# Designing a minibinder for a Thalassospira DNA transposition protein

The starting design is a helical minibinder of 91 residues. Its target is a DNA transposition protein from Thalassospira, possibly a single domain of it.

Target sequence: MVKARGDNTTLDLLTEWNPPAVAVRFTQPERVRGSSFSQRISRAVSEVLKDCGKTREEIAAAMSEYTGEEVTKNILDAYSSMARESHTISLERAFALLHATGDARIFGMELERFDLAVIPERYLGAVDDAMIEDQREQLRKSQLAARRRWKGSAR

Starting binder: SEEEEIEELRRFARALGASAEEQAREEGPSSEYAIVARAFALMDERLEKGDLEKALEYAEKTYEKLEEPDLRFWMDAAIDILRELIERRRQ

Predicted complex (target, then binder):
């Protein structure tokens, strides 16, 4: 991995490194913690905007293109700062934010309590493979049990 | 708790105040952004002291001066939060 090559600081990088997560979620949940759902949403929007690498003006412009309605930087500032239900980002604009930033973490937040997760689609094949292997193991155990009944009773 | 909600409103005021200050530097001291930046700074000072009524006064007076829809949106949210907190104190 290129980051591990680096300058200084391989140990520094490793001390902050976490294994890649399959699920799309905030890896530092304290940054999006809040006593209300609106508070957690606004903090999540703030984190997405901070991590994007685009200016808020650029993100707002891409969101405007996606929705066909004007989204301003001022409104993004509100969404990222306000913990008020009436001023929280709408679902449509959350998808526009995903379009503009490529960051789906807001859709992965708060799902653990429902036994759900968001994962990149490219990993569905790996999920399928793991599920098939589980089924093969169950069949193997069933086969071994049948063989024990057959061979063990001949004893 | 009320203390957590006051701190959240302070975070709000500081974040939007900073955004307004940035824009005011481009537009000048008479712009609505300069007015809003000052209002949020004054509100934050009062919120630190727990003076919700004075913070609300600043927000309401500022709202009356604003014409920009987005800035009215910001101030309206602050007003709604402050009114709710004050009402809960009375209970």
């Amino acid at each position: 991995m290129v980051k591990a090559r680096g300058d200084n600081t391989t140990l520094d990088l490793l001390t902050e490194w976490n294994p890649p997560a399959v699920a799309v979620r905030f890896t530092q949940p304290e940054r999006v913690r809040g006593s209300s759902f609106s508070q957690r949403i606004s903090r999540a929007v703030s984190e997405v905007l901070k991590d994007c690498g685009k200016t808020r003006e650029e993100i707002a412009a891409a969101m405007s293109e996606y929705t066909g309605e004007e989204v301003t930087k001022n409104i993004l500032d509100a969404y990222s700062s306000m913990a008020r239900e009436s001023h929280t980002i709408s679902l449509e604009r959350a998808f526009a934010l995903l379009h503009a930033t490529g960051d789906a973490r807001i859709f992965g937040m708060e799902l653990e309590r429902f036994d759900l997760a968001v994962i990149p689609e490219r990993y569905l094949g790996a999920v399928d493979d793991a599920m098939i292997e589980d089924q093969r193991e169950q069949l193997r155990k069933s086969q071994l049990a049948a063989r024990r009944r057959w061979k063990g009773s001949a004893r | 708790s009320e203390e957590e909600e006051i701190e959240e409103l302070r975070r709000f005021a500081r974040a939007l105040g900073a955004s307004a200050e940035e824009q005011a530097r481009e537009e000048g001291p008479s712009s609505e952004y300069a007015i809003v930046a000052r209002a949020f700074a004054l509100m934050d000072e009062r919120l630190e002291k727990g003076d919700l009524e004075k913070a609300l006064e600043y927000a309401e007076k500022t709202y009356e001066k604003l014409e920009e829809p987005d800035l009215r949106f910001w101030m309206d949210a602050a007003i709604d939060i402050l009114r709710e907190l004050i009402e809960r104190r009375r209970q």

All structures and binding changes here come from computation, not experiment. Residues belong to the binder unless called the target's.

The binder sits mainly on its first and fourth helices. From helix 1, F12 and L16 cover target D77, S81 and M82, S19 hydrogen-bonds to target K73 and D77, and E8 pairs with target R43. From helix 4, F73 lies against target I75, A78 and H87, W74 meets target N74 and M82, and E84 forms a salt bridge with target R84.

## Candidate 1

What does F12Y/L16Q/F73L/A77Y do to the starting design?

Prediction: Binding is far weaker in the model, so the starting design stays. All four positions originally pack against the target, and A77Y adds a large ring where alanine meets target M82 and H87. Crowding is plausible, but no reliable pose emerges to single out a cause.

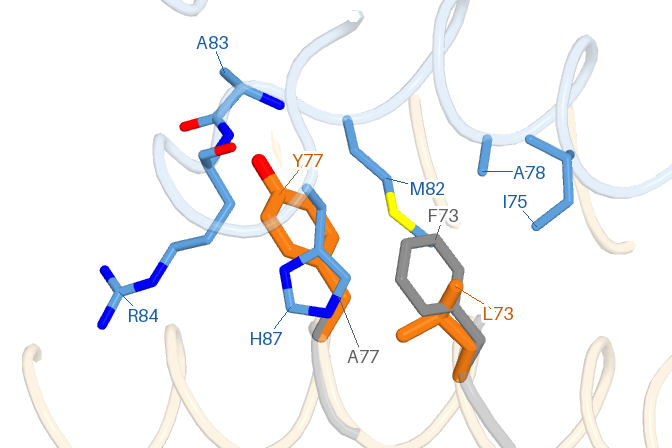
F73L and A77Y, laid onto the earlier pose near target I75, M82 and H87, with old side chains gray, new ones orange and target residues blue. Each close-up shows one of several predicted models, with close polar atoms joined by dashes; a bond that most other predictions lack is treated as absent in the text.

## Candidate 2

How does E27R/E84D compare with the starting design?

Prediction: Computed binding goes up, making this the best design so far. Position 27 has no lasting target contact before or after. On helix 4, the shorter D84 keeps the salt bridge to target R84, and D80 now joins it. Elsewhere, Q23 gains a hydrogen bond to target N74. Gathering acids around the arginine may help, though neither swap is tested alone.

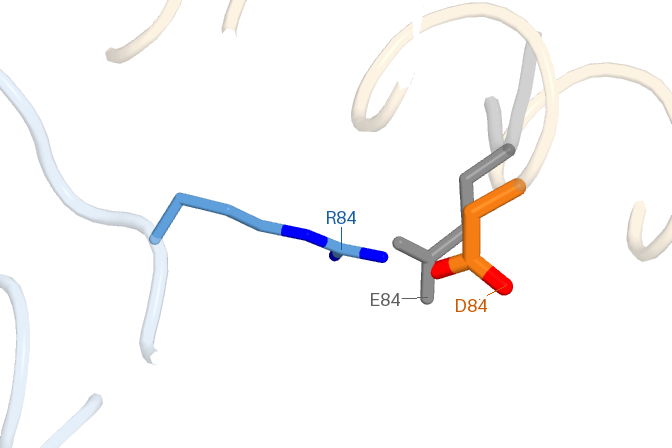
E84D beside target R84.

## Candidate 3

What happens when L16F/D80R is added?

Prediction: The pair is predicted to impair binding severely and is dropped. L16 rests against target D77, where a ring may fit poorly, and D80R turns a partner of target R84 into a like charge. Both explanations are tentative, since the model cannot place this binder with confidence.

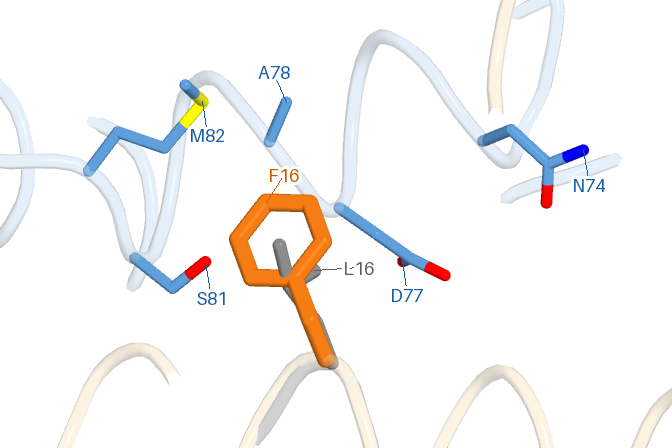
L16F, laid onto the earlier pose near target N74, D77 and S81.

## Candidate 4

How does Q23N/F73E fare?

Prediction: It comes out far behind, and candidate 2 stays. N23 loses the hydrogen bond to target N74 and only grazes target K73. E73 hydrogen-bonds to target H87 but gives up phenylalanine's packing against target I75, A78, M82 and H87. A carboxylate is probably a poor cover for this largely nonpolar patch.

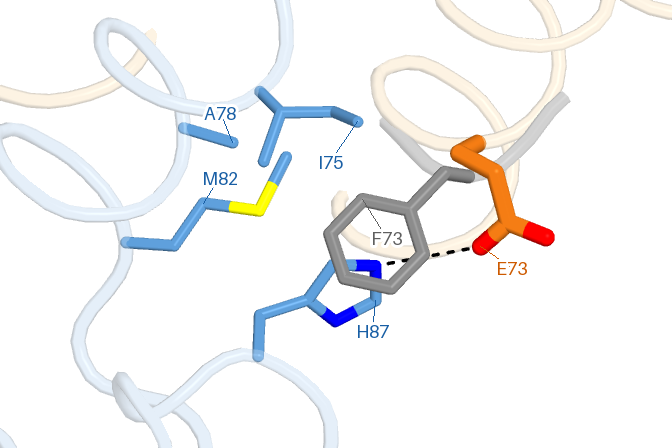
F73E with target I75, A78, M82 and H87.

## Candidate 5

What follows from L16Q/W74I?

Prediction: Predicted binding is stronger, and both swaps are kept. In place of leucine's contact with target D77, Q16 hydrogen-bonds to target N74, including its backbone. I74 gives up tryptophan's bond to that backbone and packs against target N74 and I75. The swaps may cooperate, with glutamine taking over the polar role.

The binder also shifts: R27 now pairs with target E70, while E8 and R11 leave target R43.

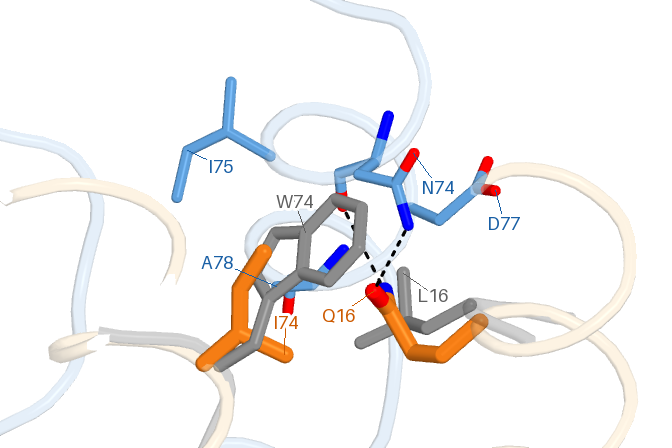
L16Q and W74I near target N74, I75 and D77, with the old binder laid onto the new pose.

## Candidate 6

What does the model make of A15T/S19R/Q23T/F73L?

Prediction: This candidate is much less likely to bind, by the model, and is set aside. S19R puts a long positive side chain where serine bonds to target K73 and D77. F73L removes the ring lying against target I75, Y79 and H87. A15T and Q23T alter contacts with target D77 and T72. With no dependable pose, their effects remain unresolved.

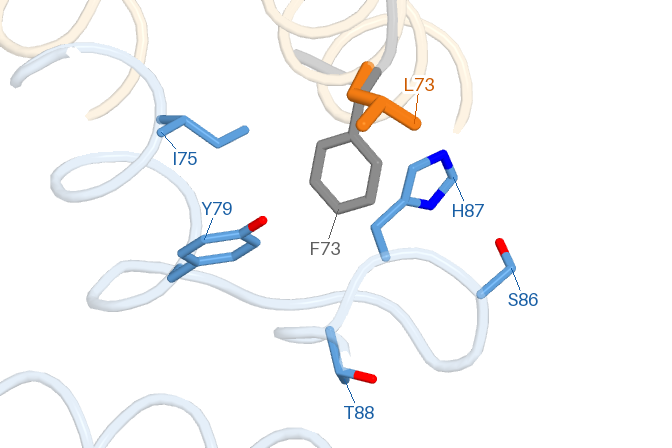
F73L, laid onto the earlier pose near target I75, Y79 and H87.

## Candidate 7

Where does R27L/I81F leave binding?

Prediction: Computed binding goes down sharply, so candidate 5 stays. On helix 1, L27 cannot replace arginine's salt bridge to target E70. F81 meets target M82 and R84, just as isoleucine does. The lost charge pair is the visible explanation, though the bulkier ring may also contribute.

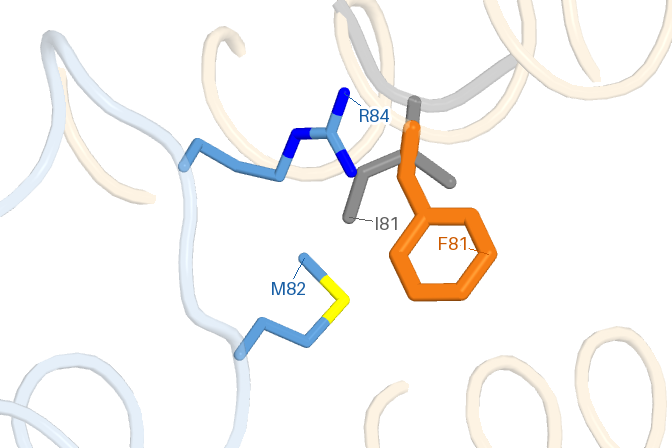
I81F against target M82 and R84.

## Candidate 8

What is the effect of L9V/D70F?

Prediction: Predicted binding is much weaker, and neither swap is kept. L9 has no regular target contact, whereas D70 on helix 4 touches target I75 and forms a salt bridge with target R93. Phenylalanine cannot supply that charge, a possible cause, although the new pose is uncertain.

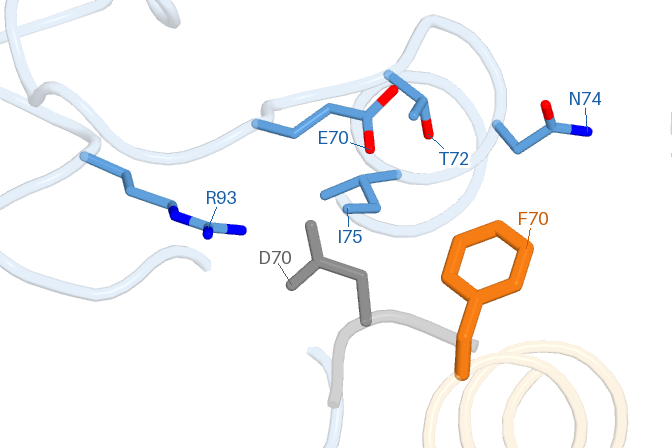
D70F near target T72, I75 and R93.

## Candidate 9

What about D70Q/I74M?

Prediction: This pair falls far behind in the prediction and is discarded. Q70 is polar but lacks the charge that attracts target R93. M74 replaces a branched side chain against target N74 and I75 with a flexible one. No trustworthy pose results, but both swaps tried at position 70 are consistent with the acid mattering.

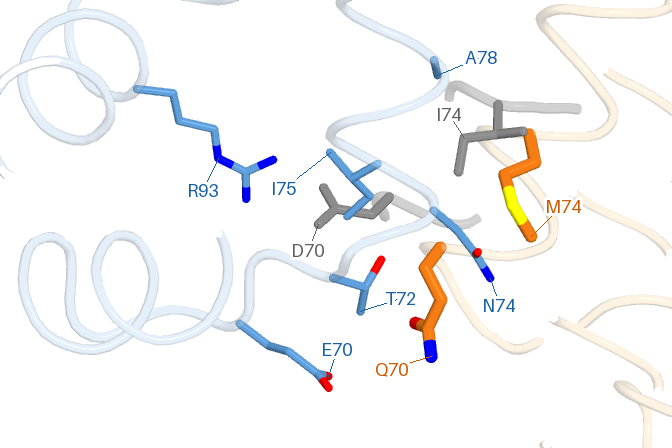
D70Q and I74M near target N74, I75 and R93.

## Candidate 10

How does binding respond to L9Y/F73S?

Prediction: Computed binding goes down, leaving candidate 5 in place. Y9, like leucine, makes no consistent target contact. S73 hydrogen-bonds to target H87, but the ring's packing disappears, as does A77's backbone bond to that histidine. The new polar contact apparently does not repay these losses.

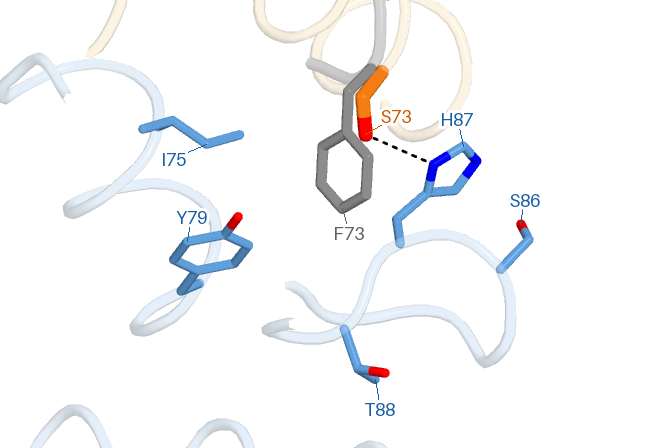
F73S with target I75, Y79 and H87.

## Candidate 11

What does A15K/S19D/E57R/A77L bring?

Prediction: The set is predicted to improve binding and becomes the best design so far. D19 trades serine's hydrogen bonds for a salt bridge with target K73. K15 packs against target D77, which alanine only brushes. L77 keeps the contacts with target H87 and also reaches target M82 and R84. Position 57, on helix 3, stays off the interface.

Charge pairing and fuller packing may outweigh the like charges introduced, K15 near target R56 and D19 near target D77. No single swap can be credited.

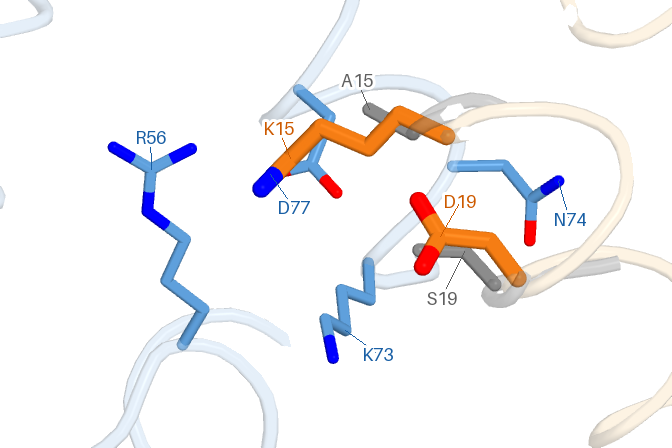
S19D and A15K with target R56, K73, N74 and D77.

## Candidate 12

Does A20P/I81V change the picture?

Prediction: Predicted binding is about the same, so candidate 11 stays. P20 loses alanine's faint contact with target N74, and the smaller V81 keeps target M82 but not R84. On helix 1, D19 loses its salt bridge, while L9 and F12 gain packing. These changes may offset each other.

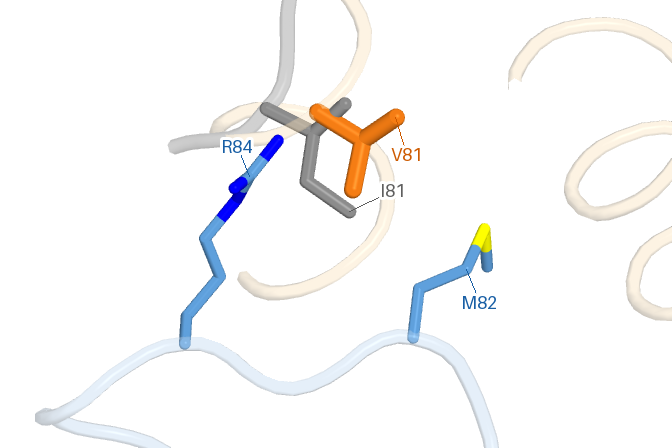
I81V beside target M82 and R84.

## Candidate 13

What do the loop swaps S30D/E68H do?

Prediction: By the model, this candidate is less likely to bind, and it is dropped. Position 30 stays clear of the target, while H68 gains a hydrogen bond to target E70. Y33 and D70 also gain bonds, but D19 and Y33 stop packing against target N74. The contacts do not clearly explain the decline.

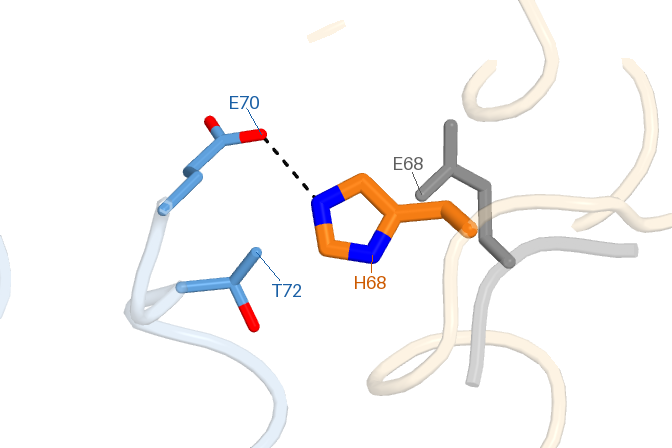
E68H near target E70 and T72.

## Candidate 14

How does F12Y/F73Q compare?

Prediction: Predicted binding is weaker, and candidate 11 stays. Y12 keeps target A78 and M82 and adds target S81. Q73 touches only target I75, losing the ring's contacts with target Y79 and H87. D80's salt bridge and L77's backbone bond also disappear, suggesting that the ring helps seat helix 4.

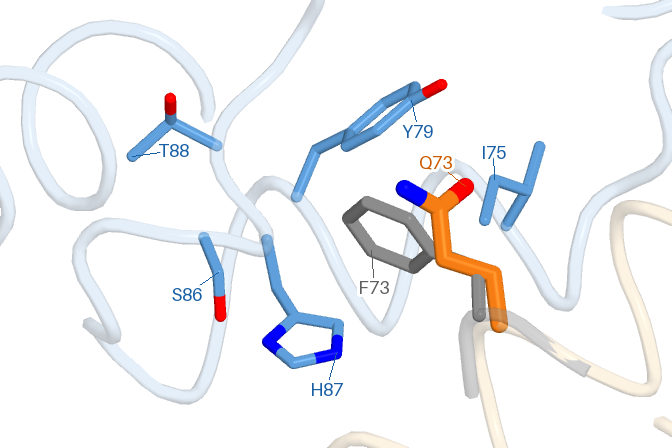
F73Q with target I75, Y79 and H87.

## Candidate 15

What comes of I35A/A37G?

Prediction: Computed binding is essentially unchanged, and the swaps are not kept. Neither helix 2 position holds a target contact before or after, which fits that result. Elsewhere, F73 gains packing against target T88 and Q16 loses a hydrogen bond to target N74.

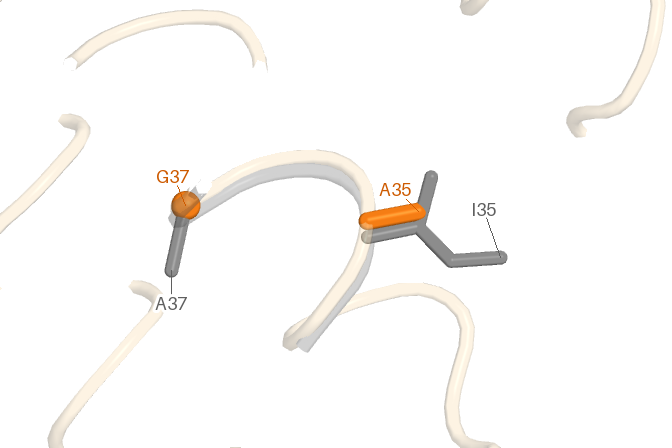
I35A and A37G, with no target residue close enough to draw.

## The final design and what the target wants

Candidate 11 is the best overall, with a confidently modelled interface and far stronger predicted binding than the start. It carries A15K/L16Q/S19D/E27R/E57R/W74I/A77L/E84D.

Final binder: SEEEEIEELRRFARKQGADAEEQARERGPSSEYAIVARAFALMDERLEKGDLEKALRYAEKTYEKLEEPDLRFIMDLAIDILRDLIERRRQ

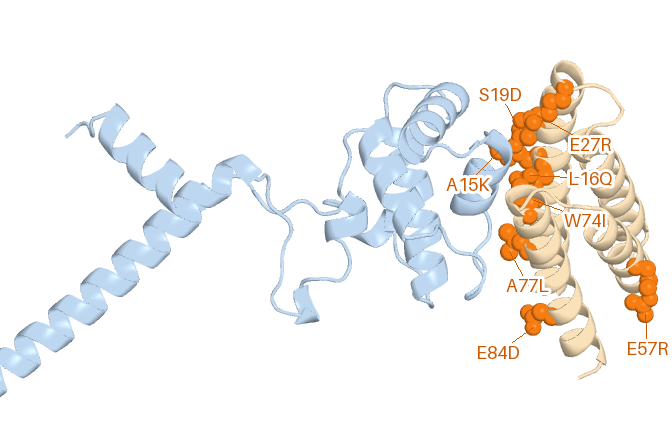
The final complex, with the target pale blue, the binder pale orange and side chains that differ from the start as orange spheres.

The predictions favor a nonpolar center: F73 against target I75, Y79 and H87, F12 against target A78 and M82, and medium-sized aliphatic side chains at 74, 77 and 81. Beside it, they favor Q16 hydrogen-bonding to target N74.

Around this center, they favor complementary charges: D19 for target K73, R27 for target E70, D70 for target R93, and D80 and D84 for target R84.

They argue against replacing F73 or removing the charges at 27, 70 and 80, since every candidate doing so comes out behind. Added rings at 16, 77 and 81 also appear only in candidates with much weaker predicted binding. Because the swaps always come in groups, these preferences remain inferences.